# Side-chain changes in a nanobody against a DUF1905 protein

The target was a DUF1905 domain-containing protein from Actinomycetota.

Target sequence: MEHEFEFDAQLRLWDARKSDSWTFADLPTSVADEIADLAEGVARGFGSVRVEVTIGTSTWRTSIFPGATTYVLPVKAAVRRAQGVEAGDVARVRLGLVDV

Starting nanobody, numbered sequentially: EVQLVESGGGLVQAGGSLRLFCAASGFTLSIYDVAWLRQAPGKRREWVAYIIEDGLPGYADSVRDRFTISRDNAKNTVSLQMNSLKPEDTAIYFCAALNASGSRGSFSEENFQHWGQGTQVTVSS

The two are predicted to dock like this:
């Protein structure tokens, strides 16, 4: 991974009004701006960018998507269970671009 | 045998509704991101909606307030509820699945591993 980023992000529910809303993290805008510049020409359907993510001891691949103000990173249930984190918690995220 | 099969298409008058289904057999859809695409006559295939493995949905701007994508992992299906249909929605609708854990998981057509054969939606004025 030649393009790696590391940051803290608070996990939150997509729609706090819905009981089974999924959990995600907003990327800091400075990180998102760098990613947008680097991913020009590689972003695909819906503006998504492929990433490899590490939180604690969990490493997985997923896509980040443009949100209202920044990219959003879905944090799947298996990772949340493995790391003992939930919406409201702050997680240390390492994120590398795939195929950039 | 591994298949994705679309169903629920048909002829409907403008303003009407249809619900499309995308059913998987021979593999477990719950570990896949699923997208709906459509192709109208003489046009390029276009993205309509997606739902990732963990349930985050997204929509093309042209359908955002009218279409709803959802998944039912117990039934191994994804559905697309289409409301307030317009003649411009007339197209063949395809569902496609992408294993999110794979090394080439970006949302481009060449990365999707499973495709349905398509279901026709025709909206008359």
């Amino acid at each position: 991974m030649e393009h790696e980023f590391e940051f803290d992000a608070q996990l939150r529910l997509w729609d706090a009004r819905k009981s089974d809303s999924w959990t995600f993290a907003d990327l800091p805008t400075s990180v998102a701006d760098e990613i947008a510049d680097l991913a020009e020409g590689v972003a695909r359907g819906f503006g998504s960018v492929r990433v490899e993510v590490t939180i604690g001891t969990s490493t997985w691949r997923t896509s980040i998507f443009p949100g209202a103000t920044t990219y959003v990173l879905p944090v799947k249930a298996a990772v949340r269970r493995a790391q003992g984190v939930e919406a409201g918690d702050v997680a240390r995220v390492r994120l590398g671009l795939v195929d950039v | 045998e591994v298949q994705l099969v679309e169903s629920g298409g048909g002829l409907v008058q403008a303003g009407g509704s249809l619900r499309l289904f995308c059913a998987a057999s021979g593999f477990t859809l719950s570990i896949y991101d699923v997208a709906w695409l459509r192709q109208a006559p003489g046009k390029r295939r276009e993205w309509v909606a997606y739902i990732i493995e963990d349930g985050l949905p997204g929509y093309a701007d042209s359908v955002r307030d009218r279409f709803t994508i959802s998944r039912d992992n117990a039934k191994n299906t994804v559905s697309l509820q289409m409301n307030s249909l317009k003649p411009e929605d007339t197209a063949i609708y395809f569902c496609a699945a992408l294993n999110a854990s794979g090394s080439r998981g970006s949302f481009s057509e060449e990365n999707f591993q499973h495709w349905g054969q398509g279901t026709q939606v025709t909206v008359s004025s």

All structures here were computed, and every statement about binding is a prediction drawn from a modeled interface, not a measurement.

## Glycine in place of Tyr50

The first candidate put glycine in place of Tyr50, a CDR2 residue that lay against the target's Phe46 and Phe65. Predicted binding was much weaker. No reliable pose emerged, probably because removing the side chain left those two target rings without a partner.

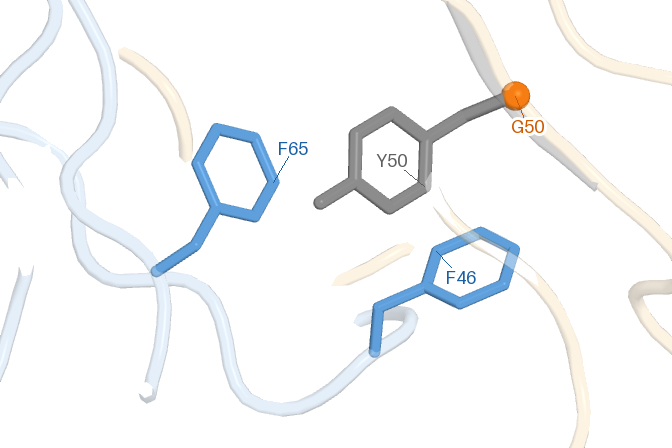
Glycine in place of Tyr50, overlaid on the earlier pose by target Phe46 and Phe65, with the old residue gray, the new orange and the target blue. Only one of the repeated predictions is pictured each time, with dashes for its possible hydrogen bonds; the description keeps to bonds found in a majority of the models.

## Valine in place of Leu56, glutamine in place of Phe107

Valine replaced CDR2's Leu56, which touched target Trp14 and Trp22. Glutamine replaced CDR3's Phe107, which rested on target Gly45, Phe46 and Phe65 and shared a backbone hydrogen bond with Gly45. The pair brought a large predicted loss, and the nanobody could not be placed with confidence. Both changes removed nonpolar surface, so either could have been responsible.

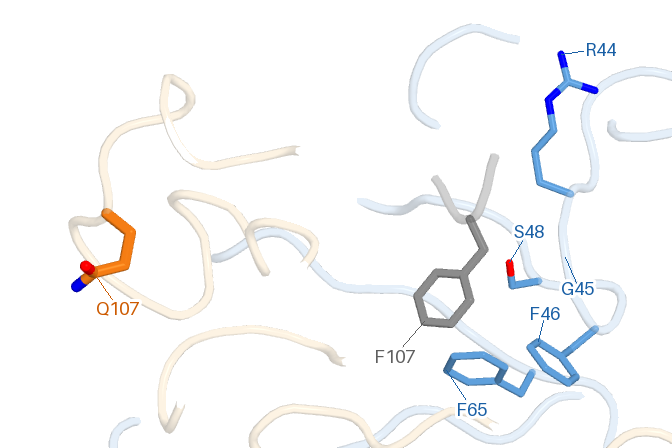
Glutamine in place of Phe107, overlaid on the earlier pose by target Gly45, Phe46 and Phe65.

## Phenylalanine in place of Leu56

This candidate carried phenylalanine in place of Leu56, beside target Trp14 and Trp22. Computed binding went up, and it became the incumbent. The ring kept both tryptophan contacts and also reached target Val72 and Pro74, suggesting that it filled a hydrophobic patch that leucine had only partly covered.

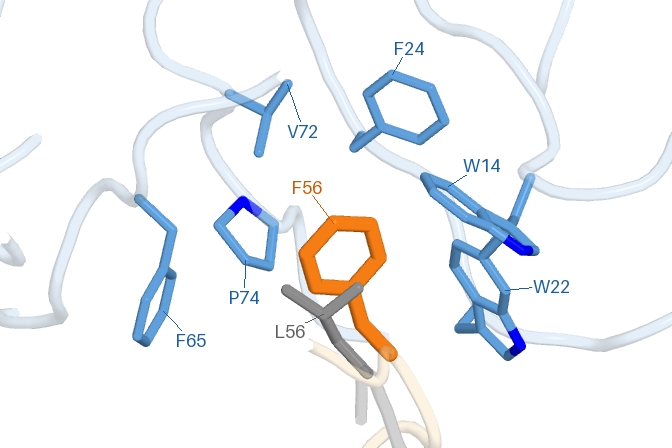
Phenylalanine in place of Leu56, among target Trp14, Trp22, Val72 and Pro74.

## Leucine in place of Gly58, tyrosine in place of Phe107

Leucine replaced CDR2's Gly58, which had no consistent target contact, and tyrosine replaced Phe107, which covered target Gly45, Phe46 and Phe65. The predicted effect was strongly negative. In a shifted pose, Leu58 lay on target Phe46 and Phe65, Tyr107 only grazed Arg44 and Gly45, and the binder's Tyr50 lost Phe65. Leucine may have competed for an already occupied surface, though this pair alone could not establish that.

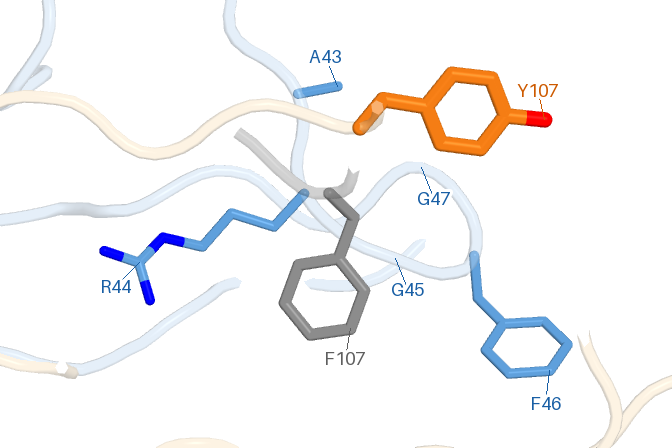
Tyrosine in place of Phe107 near target Arg44, Gly45 and Phe46, with the old binder overlaid on the new pose.

## Lysine in place of Tyr50

With lysine in place of Tyr50, the ring facing target Phe46 and Phe65, computed binding went down sharply. Lysine still touched both and hydrogen-bonded to target Ser48 and Ser63, but the binder's Phe107 lost its hold on Gly45, and its Pro57 left Trp22. New polar bonds apparently could not compensate for disturbed packing and a charge beside hydrophobic rings.

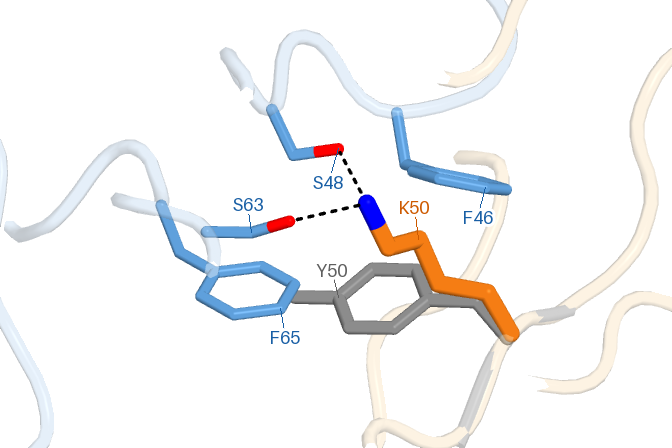
Lysine in place of Tyr50 near target Phe46, Ser48, Ser63 and Phe65, with the old binder overlaid on the new pose.

## Asparagine in place of Ser101, glycine in place of Ser106

In CDR3, asparagine replaced Ser101, which had no regular target partner, and glycine replaced Ser106, which leaned on target Arg44. Predicted binding was stronger, and both changes were carried forward. Asn101 only brushed target Arg61 and Lys76, as Gly106 did Arg44, Arg50 and Ser63, while the binder's Gly105 lost a backbone hydrogen bond to Arg50. These contacts did not explain the gain, and neither change could be credited alone.

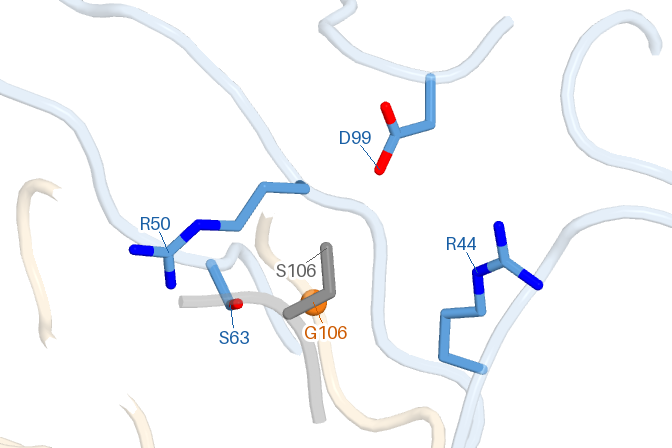
Glycine in place of Ser106, near target Arg44, Arg50 and Ser63.

## Tyrosine in place of Ala100

Tyrosine went in place of CDR3's Ala100, whose backbone hydrogen-bonded to target Arg50. The result was a predicted loss. The bond survived and the ring added contacts with target Arg50, Arg61 and Thr62, so perhaps covering this polar surface cost more in displaced water than it returned.

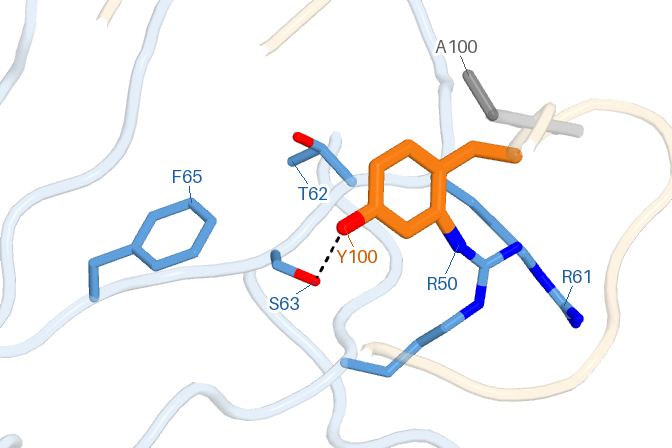
Tyrosine in place of Ala100, beside target Arg50, Arg61 and Thr62.

## Tryptophan in place of Tyr50

Tryptophan in place of Tyr50 enlarged the ring that met target Phe46 and Phe65. Predicted binding was far weaker. Both contacts persisted, leaving the cause unclear, although the bulkier indole may have fitted the space poorly.

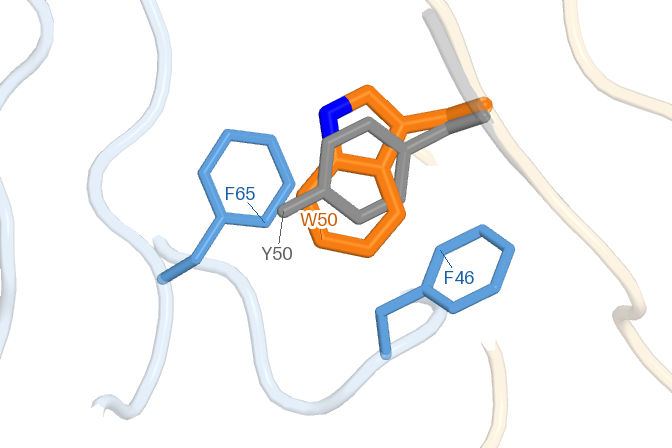
Tryptophan in place of Tyr50, with target Phe46 and Phe65.

## Aspartate in place of Asn111

This candidate had aspartate in place of Asn111, a CDR3 residue without lasting target contact. Computed binding went down steeply. Aspartate found no steady partner either, yet the binder's Phe56 lost target Val72, and its Ser108 lost a hydrogen bond to target Arg44. The added charge may have acted indirectly by altering the loop's shape.

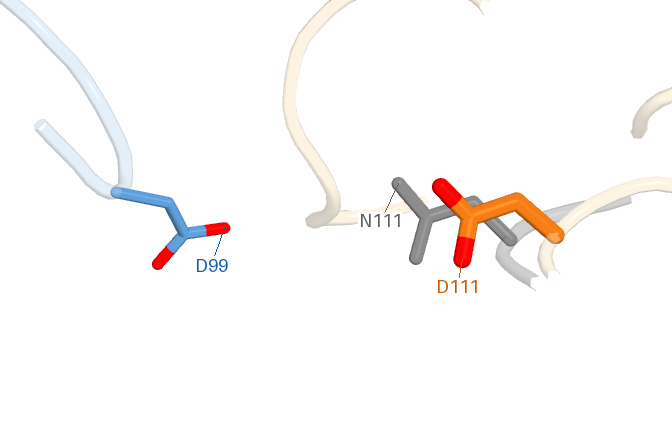
Aspartate in place of Asn111, with target Asp99.

## Tyrosine in place of Phe107

Tyrosine in place of Phe107 was now tried alone, where the incumbent's residue touched target Gly45, Phe46, Ser63 and Phe65. A predicted gain made this candidate the incumbent. Tyr107 kept the backbone bond to Gly45 and all the packing except that on Ser63, with no evident hydroxyl partner to explain the benefit. The result pointed to Leu58 as the trouble in the earlier pairing, although binder positions 101 and 106 had also changed since then.

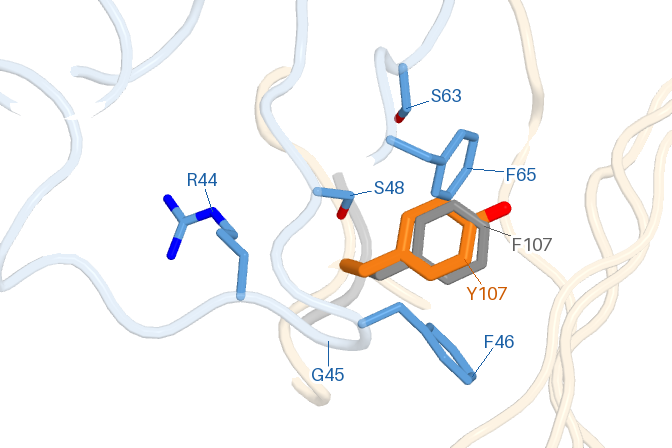
Tyrosine in place of Phe107, by target Gly45, Phe46, Ser63 and Phe65.

## Valine in place of Tyr107

Valine in place of Tyr107 removed the ring lying across target Gly45, Phe46 and Phe65. The predicted effect was heavily negative, and the model settled on no dependable pose. A short, branched side chain probably could not span the surface that phenylalanine and tyrosine both covered.

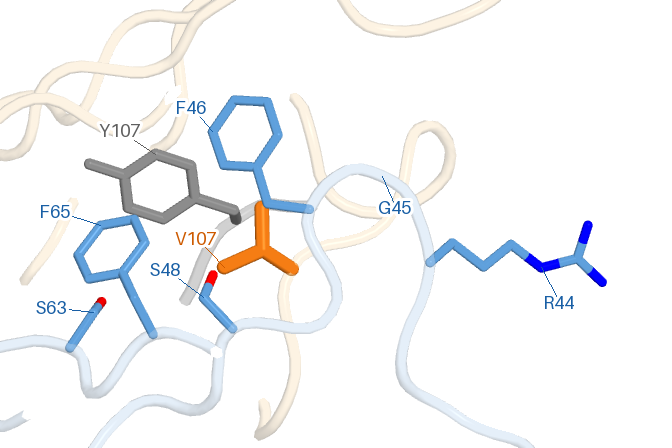
Valine in place of Tyr107, by target Gly45, Phe46 and Phe65.

## Glycine in place of Ser108

Glycine replaced CDR3's Ser108, which hydrogen-bonded to the target's Ala43 backbone and to Arg44, and also rested against that arginine. Computed binding went down. Only a glancing contact with Arg44 remained, consistent with the serine hydroxyl having helped to secure this target loop.

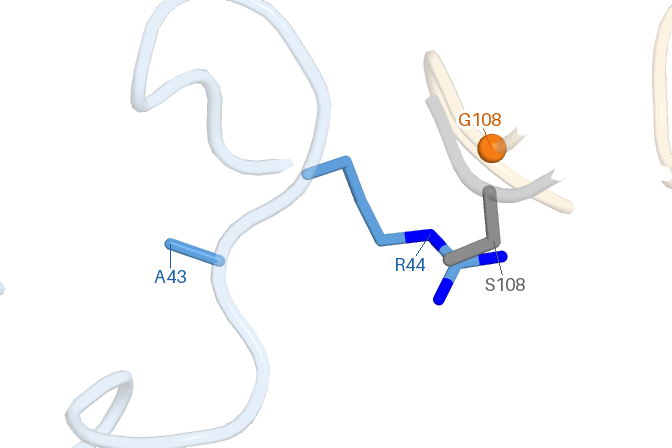
Glycine in place of Ser108, next to target Ala43 and Arg44.

## Arginine in place of Ser103

Arginine in place of Ser103, a CDR3 residue in faint contact with target Arg61, produced a large predicted loss. The binding geometry became uncertain. A long cation may have been crowded or repelled near the target's Arg50 and Arg61.

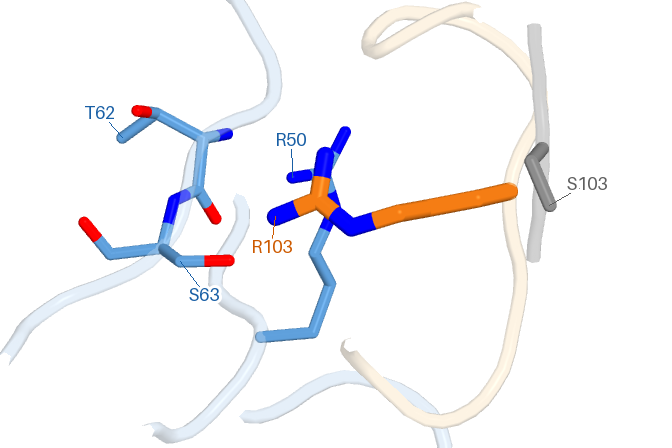
Arginine in place of Ser103, overlaid on the earlier pose by target Arg50, Thr62 and Ser63.

## Threonine in place of Gly105

Threonine stood in place of CDR3's Gly105, which skimmed target Arg50 and Asp99. Predicted binding was weaker, even though the new residue's backbone hydrogen-bonded to Arg50. The contacts offered no explanation, but the loop may have favored a conformation more accessible to glycine.

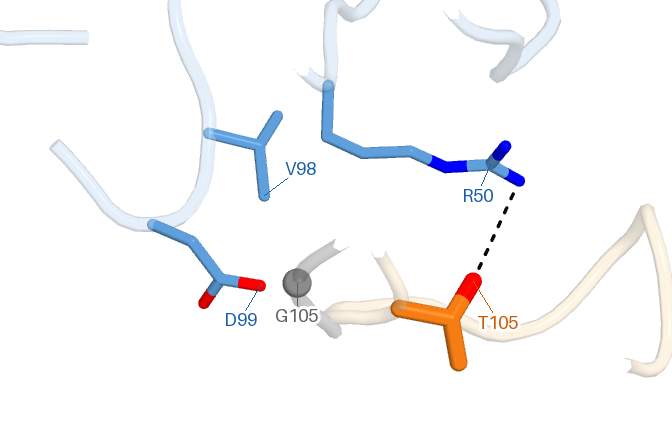
Threonine in place of Gly105, near target Arg50 and Asp99.

## Aspartate in place of Tyr50, leucine in place of Ile52

In CDR2, aspartate replaced Tyr50, the partner of target Phe46 and Phe65, and leucine replaced Ile52, which sat against target Phe65 and Pro74. Computed binding went far down, with no trustworthy pose. A carboxylate against aromatic rings seemed the likelier cause, given the other results at position 50, but leucine was not tested separately.

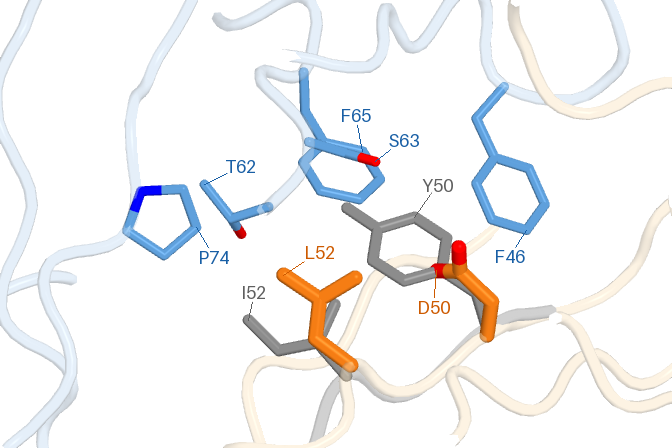
Aspartate in place of Tyr50 and leucine in place of Ile52, with target Phe46, Phe65 and Pro74.

## Isoleucine in place of Phe56

Isoleucine went in place of Phe56, which contacted target Trp14, Trp22, Val72 and Pro74. A large predicted loss followed, and the complex could not be modeled confidently. Hydrophobicity alone appeared insufficient, since the flat ring had now outperformed both leucine and isoleucine.

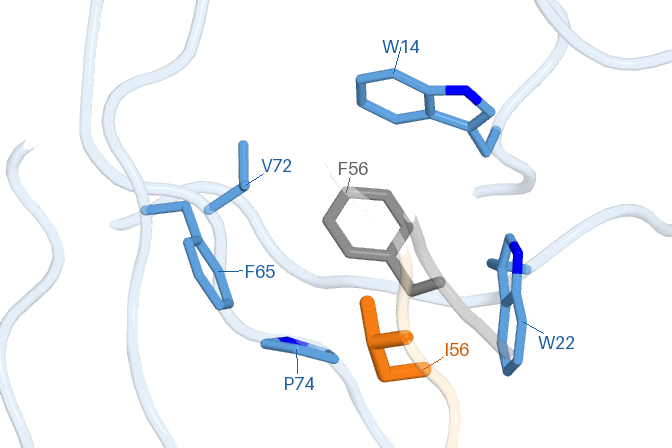
Isoleucine in place of Phe56, among target Trp14, Trp22, Val72 and Pro74.

## Threonine in place of Asp33 and of Ile52

Threonines replaced CDR1's Asp33, which formed a salt bridge with target Arg50, and Ile52, which touched target Phe65 and Pro74. Predicted binding was much weaker, and the nanobody's placement was unresolved. Losing the charge pair, reducing the nonpolar surface, or both could have accounted for it.

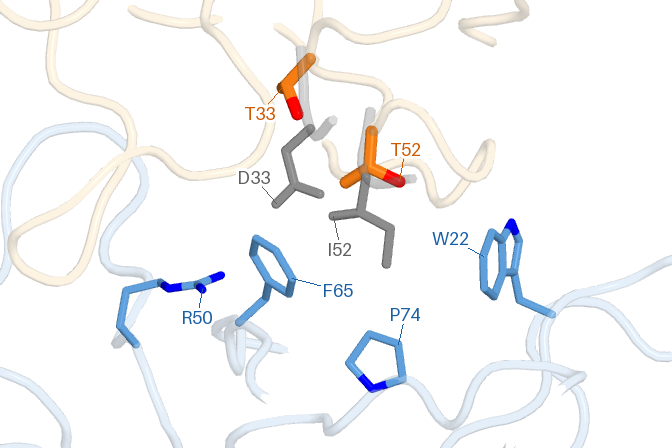
Threonine in place of Asp33 and of Ile52, with target Arg50, Phe65 and Pro74.

## Tyrosine in place of Glu53, isoleucine in place of Gly55

Within CDR2, tyrosine replaced Glu53, salt-bridged to target Lys76, and isoleucine replaced Gly55, which just reached target Trp22. The predicted effect was strongly negative. No convincing pose was found, perhaps because the salt bridge was no longer possible or because the added bulk distorted the loop.

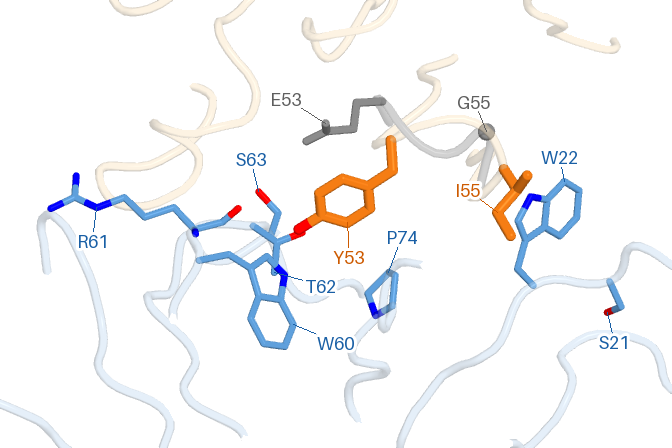
Tyrosine in place of Glu53 and isoleucine in place of Gly55, overlaid on the earlier pose by target Trp22, Arg61 and Pro74.

## Arginine in place of Ile52, glutamate in place of Gly55

Arginine replaced Ile52, the neighbor of target Phe65 and Pro74, and glutamate replaced Gly55 at the edge of target Trp22. Computed binding went down markedly. Arg52 kept Pro74 but lost Phe65, while Glu55 formed a salt bridge with target Lys18. That bridge apparently could not offset poorer packing or the loss of glycine's flexibility.

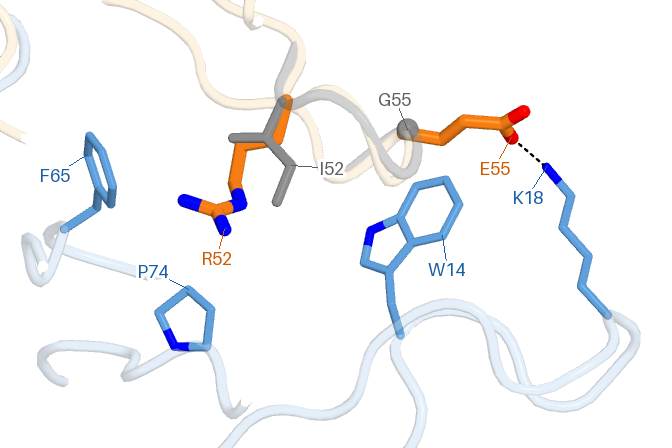
Arginine in place of Ile52 and glutamate in place of Gly55 near target Lys18, Phe65 and Pro74, with the old binder overlaid on the new pose.

## The design with Phe56, Asn101, Gly106 and Tyr107

The highest-ranked candidate had phenylalanine in place of Leu56, asparagine in place of Ser101, glycine in place of Ser106 and tyrosine in place of Phe107. Its interface was modeled with confidence, and its predicted binding was far stronger than the starting nanobody's.

Final sequence: EVQLVESGGGLVQAGGSLRLFCAASGFTLSIYDVAWLRQAPGKRREWVAYIIEDGFPGYADSVRDRFTISRDNAKNTVSLQMNSLKPEDTAIYFCAALNANGSRGGYSEENFQHWGQGTQVTVSS

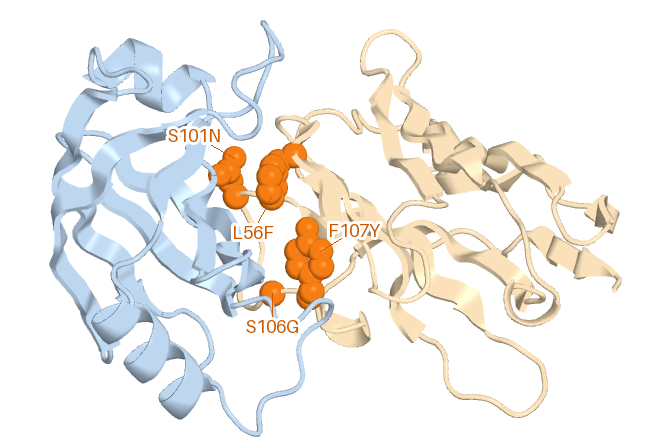
The final complex, with the target pale blue, the binder pale orange and the side chains that differ from the start as orange spheres.

## What the predictions favored

The predictions favored closely fitted nonpolar side chains over the target's aromatic surface. The binder's Tyr50, Tyr107 and framework Trp47 gathered around target Phe46, with both tyrosines also meeting Phe65. Binder Ile52 spanned target Phe65 and Pro74, Phe56 covered the patch by Trp14 and Trp22, and Pro57 added to the contact with Trp22. Among the residues tried, tyrosine did best at binder positions 50 and 107, and phenylalanine at 56.

Around this core, the favored design matched charges: binder Asp33 with target Arg50, binder Glu53 with target Lys76, and binder Arg104 with target Asp99. The binder's Ser108 and the backbone of Tyr107 hydrogen-bonded to the target loop from Ala43 to Gly45, and small residues were preferred at binder positions 100, 103 and 105.

The predictions disfavored removing core rings, enlarging the ring at position 50, bringing charge into the hydrophobic core and, probably, adding bulk at position 58. Aspartate at 111 was costly even without a steady target contact. Extra hydrogen bonds or a new salt bridge brought no predicted gain when core packing was lost alongside them.